The surface of catalase covered by this minibinder was largely helical, with exposed hydrophobic side chains lying among arginines and histidines. The binder, 70 residues long, lay against it with its second and third helices and the loop between them.

Target sequence: MHPWKHFCTITRHRHQVIRHCRKAGILWQGLRHDLSKYTPTEFIPGARYYIGTRSPNEGERQDKGYSLAWMHHKGRNRHHFEYWTDYVPPTRRMQPVPMPARYVAEMFCDRVAASKIYLGEQYSNDAPLAYFLRGKPGRMIHPDTSDQLERLLTILAQEGEDAAFSAVRQMVKKAKQGKEPGRHE

Starting binder: DEFDEDMTIYEFVRYVIYVLVDLYRNGDISLETLVPFVDRVLRVAYLYADSDDFYEYVDELLDEIEDEVD

This is the structural model for those sequences.
Amino acid sequence: MHPWKHFCTITRHRHQVIRHCRKAGILWQGLRHDLSKYTPTEFIPGARYYIGTRSPNEGERQDKGYSLAWMHHKGRNRHHFEYWTDYVPPTRRMQPVPMPARYVAEMFCDRVAASKIYLGEQYSNDAPLAYFLRGKPGRMIHPDTSDQLERLLTILAQEGEDAAFSAVRQMVKKAKQGKEPGRHE
Amino acid sequence: DEFDEDMTIYEFVRYVIYVLVDLYRNGDISLETLVPFVDRVLRVAYLYADSDDFYEYVDELLDEIEDEVD
């Protein structure tokens, strides 16, 4: 069990996300990011299954068949596209629904932060897009959400951080002005 | 012996964060001071509160502040 290492890992990640969210114009939403990881329900498994090279949730899954910490986390953190699912007629199956723009923005900030921390000095602005594309087949994500995220990651890869965060800021601003469907969620 | 021993975590978080926001709005502290203090308050509060009602309360509080401070 490694409570101190886990605490430092999740806190370092949150600080990087907060820096990105400030650039994206969603600072206060960023300050809320992943706070559930400090609750006993998520922190204790995080410390117990801490390895440093992969998510503790994978260790919990290997031990117990599923991760209660992940189930708790995705149900309380709307920047995960897994939260945005519902049983939708006419298919009568669980299906992805569109993620609101402010949470697509947070998901972008989070994915870039994760890539920077994982790769360290090997990080390049095309790494988040490359990782996104590797996981794209079979992902339970609404096509509009997927296209929005891919567009932002492509701008990051081709034009750099300033252009990417400017595009994120504009997307959020447009959604607040009521130009995006579903702004009243 | 009225009261202050029974301040709820909800009241505490709201009070402290709005004190910090007011200091920022008045120019008494910078954004670079505000952000780490708010971060620390929220991290400590989540250690004590493990309830969906509290999570929702914090979401709403921070959405309020986002609209007011920007």

All structures and binding effects were model predictions, and experiments might show otherwise. Each mutant of the binder was made from, and compared with, the best design so far, called the reference.

The mutation V35A shortened a valine in binder helix 2 that packed against target Leu27. With the reference as the baseline, it lowered predicted affinity. Alanine only grazed target Leu31, and binder Val21 lost contact with target Trp28, suggesting that a methyl group underfilled this hydrophobic site.

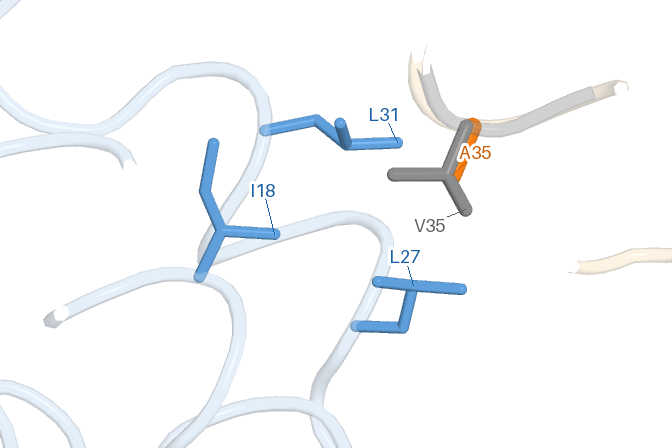
V35A beside target Ile18, Leu27 and Leu31, with the old side chain gray, the new one orange and target residues blue. Throughout, dashed lines are the polar contacts of just the one model drawn; the discussion ignores those that don't recur across predictions.

D52N replaced an aspartate in binder helix 3 that formed a salt bridge with target Arg76. Against the reference, it was predicted to lose on binding. Asparagine merely brushed target Gly75 and Arg76. Since the two side chains are similar in size, the missing charge was the probable cause.

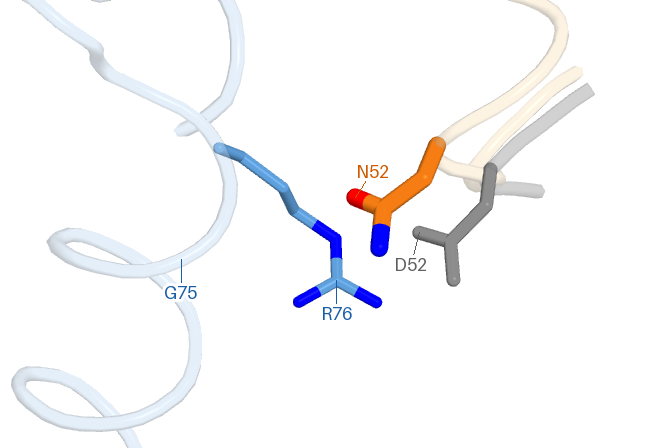
D52N with target Gly75 and Arg76.

V35Y put an aromatic ring in place of the valine resting on target Leu27. It weakened the modelled interaction. Tyrosine reached target Ile18, Arg22, Leu27 and Leu31, yet binder Val21 again parted from target Trp28. The ring may have gained its contacts by disturbing the fit nearby.

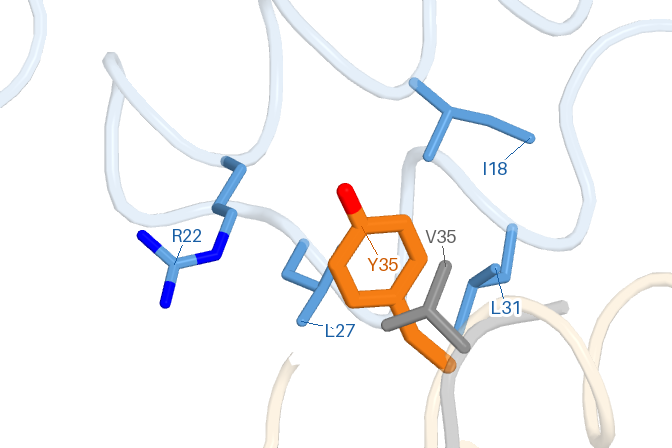
V35Y among target Ile18, Arg22, Leu27 and Leu31.

V35I lengthened the same valine, against target Leu27, by one carbon. Predicted affinity stayed near baseline. Isoleucine kept that contact and added target Arg22. In this background, the site appeared to prefer a medium, branched side chain to either extreme of size.

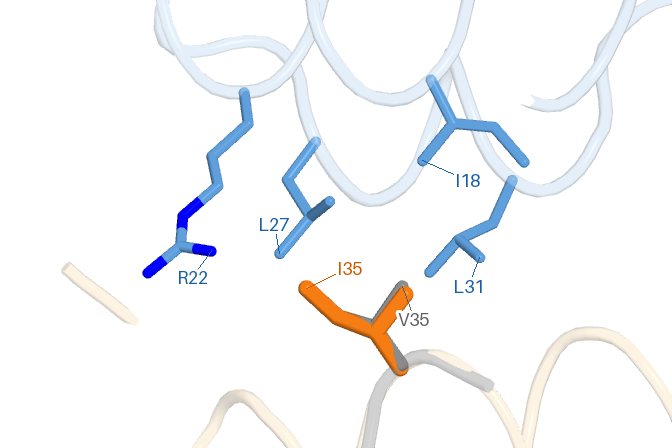
V35I with target Ile18, Arg22, Leu27 and Leu31.

A49Q+E66Y changed a binder loop alanine with no steady target contact and a helix 3 glutamate that packed on target Ile26 and Trp28 and hydrogen-bonded to the backbone of Trp28 and Gln29. The pair was predicted to lose heavily to the reference, and no reliable binding arrangement emerged. Loss of the glutamate's hydrogen bonds was a plausible cause, though neither mutation was tested alone.

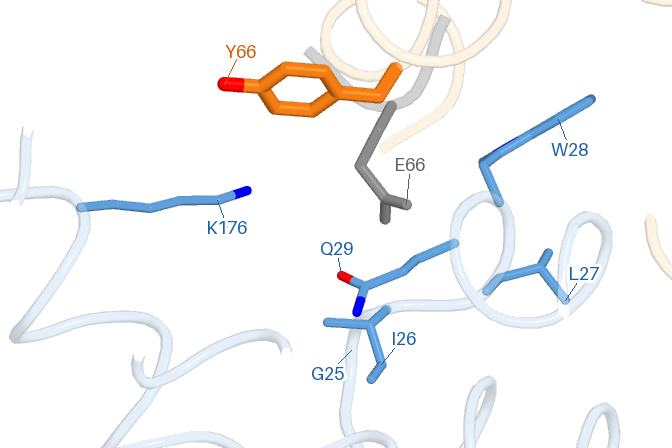
E66Y, laid onto the reference pose, near target Gly25 to Gln29 and Lys176.

E32W exchanged a glutamate in binder helix 2, salt-bridged to target Arg22, for tryptophan. It greatly weakened the predicted interaction, leaving the binder's placement uncertain. Removing the charge, introducing a bulky ring at a polar site, or both could have been responsible.

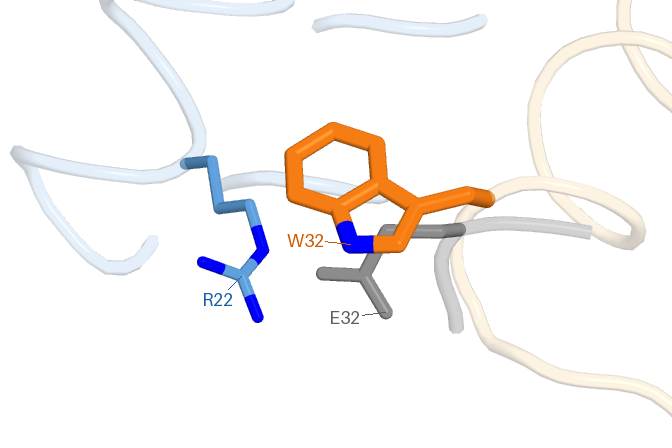
E32W with target Arg22.

L62D+I65Y altered two helix 3 residues that packed on target Trp28, with the leucine also touching target Arg32. Computed affinity fell far below baseline, and the complex could not be modelled with confidence. A carboxylate is costly to bury and tyrosine needs more room than isoleucine, so either might have spoiled the packing around the tryptophan.

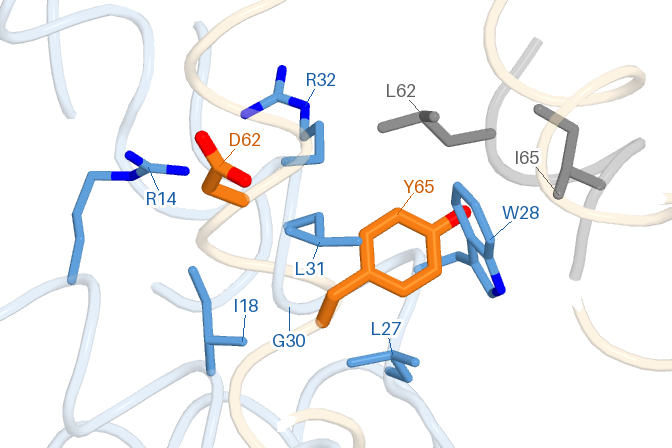
L62D+I65Y, laid onto the reference pose, with target residues including Trp28, Leu31 and Arg32.

V35A+Y55D combined the shortening of the valine on target Leu27 with replacement of a helix 3 tyrosine that lay against target Thr39, His72 and Arg76. It was predicted to win on binding and became the reference. Binder Asp55 formed salt bridges with target Arg32 and Arg76. In the binder's loop, Asp50 gained a hydrogen bond to target His72 and a salt bridge to Arg76, which also bonded to the backbone of binder Ser51. Ala35 again only grazed target Leu31, and some packing was lost at binder Val21, Tyr46 and Asp59. Because V35A alone had been unfavorable, the gain probably came from Y55D, whose small acidic side chain suited the arginines and may have let the loop settle closer.

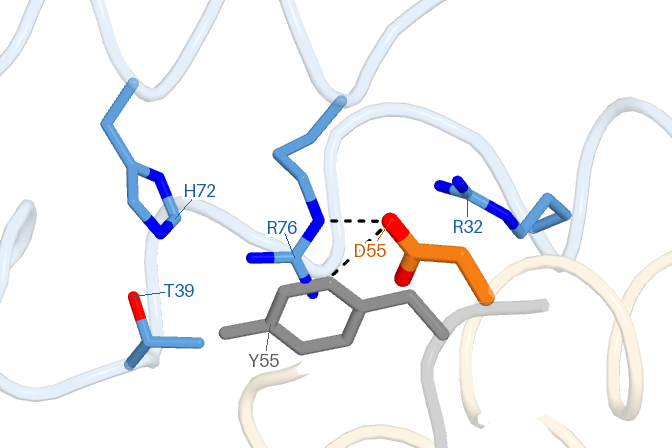
Y55D with target Arg32, Thr39, His72 and Arg76.

R43M+E66Q replaced a helix 2 arginine, which packed on target Tyr38 close to the like charge of target Arg14, and the glutamate lying on target Trp28. The modelled interaction became much weaker. Methionine packed on target Phe7 and Tyr38, while glutamine stayed on Trp28 and hydrogen-bonded to its backbone. These reasonable-looking contacts did not explain the loss.

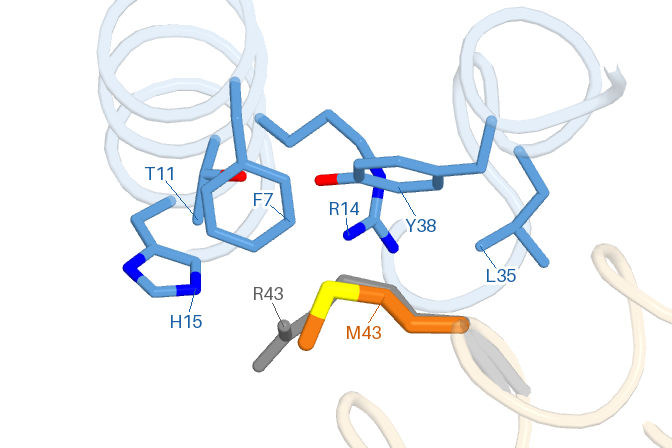
R43M with target residues including Phe7, Arg14 and Tyr38.

A35I+D39R enlarged the alanine that grazed target Leu31 and reversed the charge of a helix 2 aspartate, which had a salt bridge to target Arg14 and a hydrogen bond to target His15. Predicted affinity dropped sharply, with no dependable model of the complex. Isoleucine had been tolerated in the earlier background, so suspicion fell on D39R, which would set one positive charge against another.

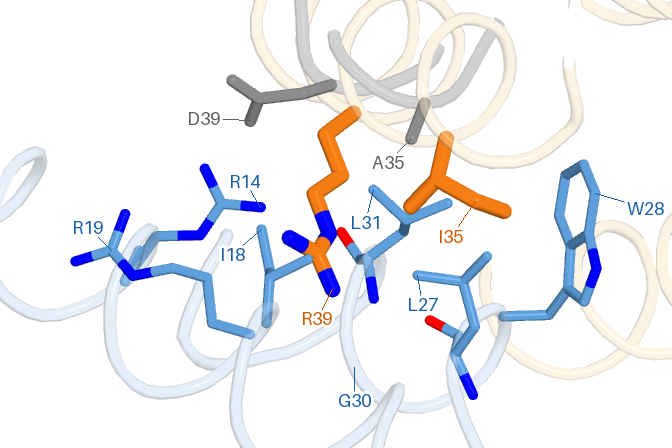
A35I+D39R, laid onto the reference pose, with target residues including Arg14, Ile18, Leu27 and Leu31.

L31K put a lysine where binder Leu31, in helix 2, packed against target Leu27. It was expected to lose to the reference on binding. The lysine lay on target Trp28 instead, binder Val38 lost its contact with that ring, and binder Val58 met target Arg32. A charged side chain seemed to fit this hydrophobic patch poorly and to shift the packing.

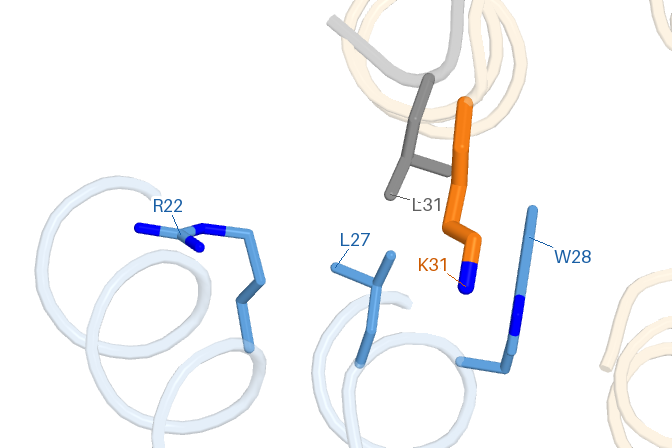
L31K with target Arg22, Leu27 and Trp28.

P36E replaced a proline in binder helix 2 that made no steady contact with the target. It strengthened the predicted interaction and was carried forward as the reference. The glutamate made no lasting contact either, but neighboring Ala35 now packed on target Leu31, while a salt bridge from binder Asp63 to target Arg102 disappeared. The benefit was probably indirect: proline lacks the amide hydrogen needed for regular helical bonding, so its removal may have seated the helix better. Added negative charge near a basic surface could also have helped.

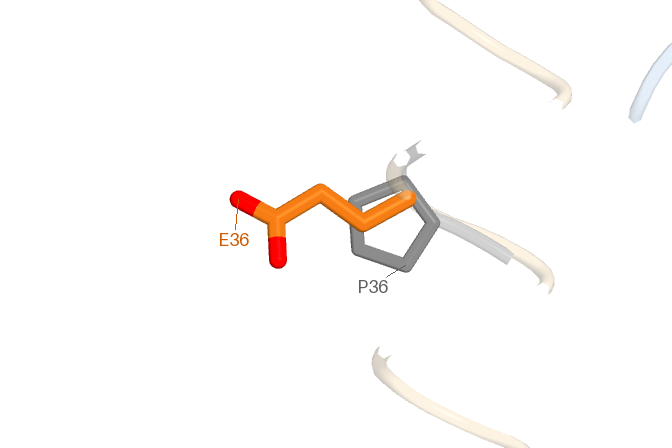
P36E, with no target residue close enough to be drawn.

E32D shortened the binder glutamate that by then only brushed target Arg22. It kept computed affinity about at baseline, and the reference was retained. Aspartate formed a salt bridge with that arginine, to no evident advantage. Given the tryptophan result, the position appeared to accept an acid of either length much more readily than a large aromatic group.

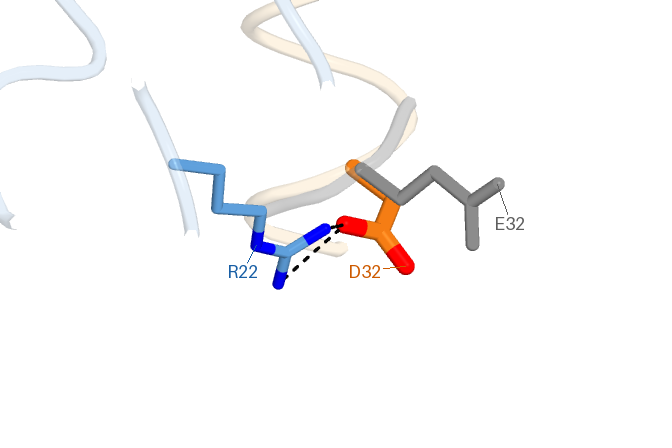
E32D with target Arg22.

R43W replaced the binder arginine that lay on target Tyr38 near target Arg14. Against the reference, it was predicted roughly to tie, and it was not kept. Tryptophan packed on target Phe7 and Tyr38, and binder Asp55 added packing on target Arg76, but binder Tyr46 lost target Thr39. The arginine thus seemed dispensable, which hinted, without proof, that E66Q had caused the loss in R43M+E66Q.

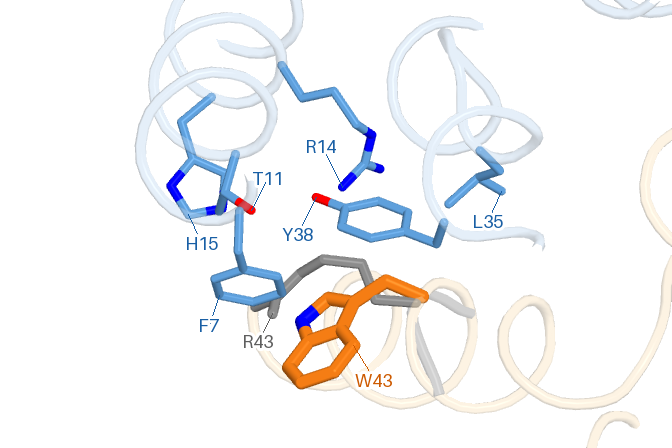
R43W with target residues including Phe7, Arg14 and Tyr38.

L31I+D50K changed the binder leucine on target Leu27 and the loop aspartate that packed on target Thr39, hydrogen-bonded to Thr41 and His72, and paired with Arg76. The predicted interaction was severely weakened, and no trustworthy pose was found. Lysine would have broken that polar network and faced a like charge, making it the likelier cause, although L31I was never examined separately.

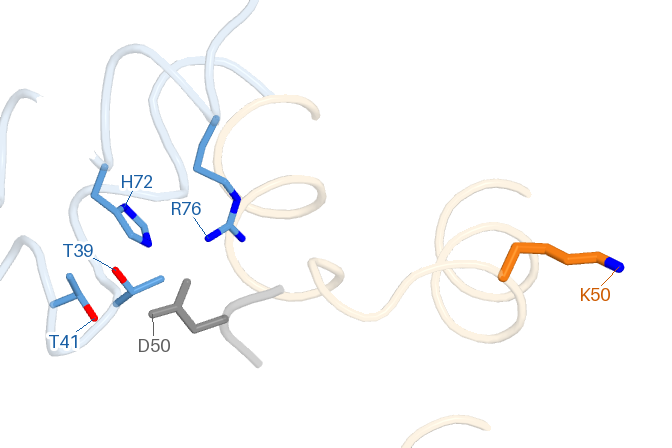
D50K, laid onto the reference pose, with target Thr39, Thr41, His72 and Arg76.

The best design overall carried V35A+P36E+Y55D. It had a confidently modelled interface and was predicted to bind far better than the starting design.

Final binder: DEFDEDMTIYEFVRYVIYVLVDLYRNGDISLETLAEFVDRVLRVAYLYADSDDFDEYVDELLDEIEDEVD

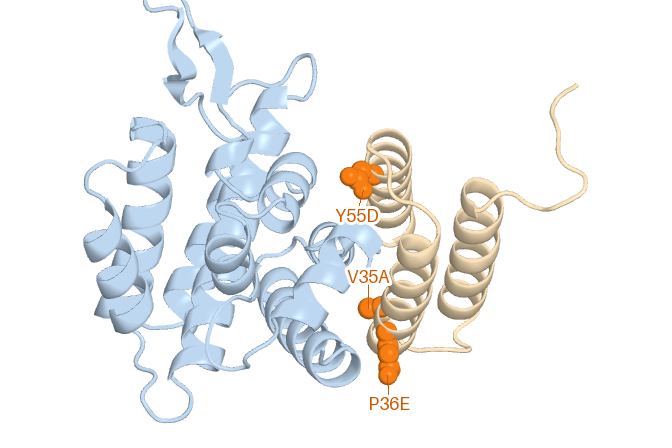
The final complex, with the target pale blue, the binder pale orange and side chains that differ from the start as orange spheres.

The predictions favored a binder that met this surface with both aliphatic packing and well-placed acids. Target Leu27, Trp28, Leu31 and Leu35 formed a hydrophobic patch, covered by binder Leu31, Leu34, Ala35, Val38, Leu42, Tyr46, Leu62, Ile65 and Val69. At position 35, valine or isoleucine did best in the starting background, and the retained alanine was never shown to be an advantage.

Around that patch, the models favored binder carboxylates: Asp39 facing target Arg14 and His15, and Asp50, Asp52, Asp55 and Asp59 serving target Arg32 and Arg76. Glutamate appeared worth keeping at binder position 66, by target Trp28 and Lys176, although this evidence, like that for positions 39 and 50, came from double mutants. Position 32 accepted either acid, position 43 accepted arginine or tryptophan, and position 36 did better with glutamate than proline. The changes to avoid, by these predictions, were neutralizing or reversing the interface acids, placing charge in the hydrophobic patch, and putting large rings at positions 32 or 35.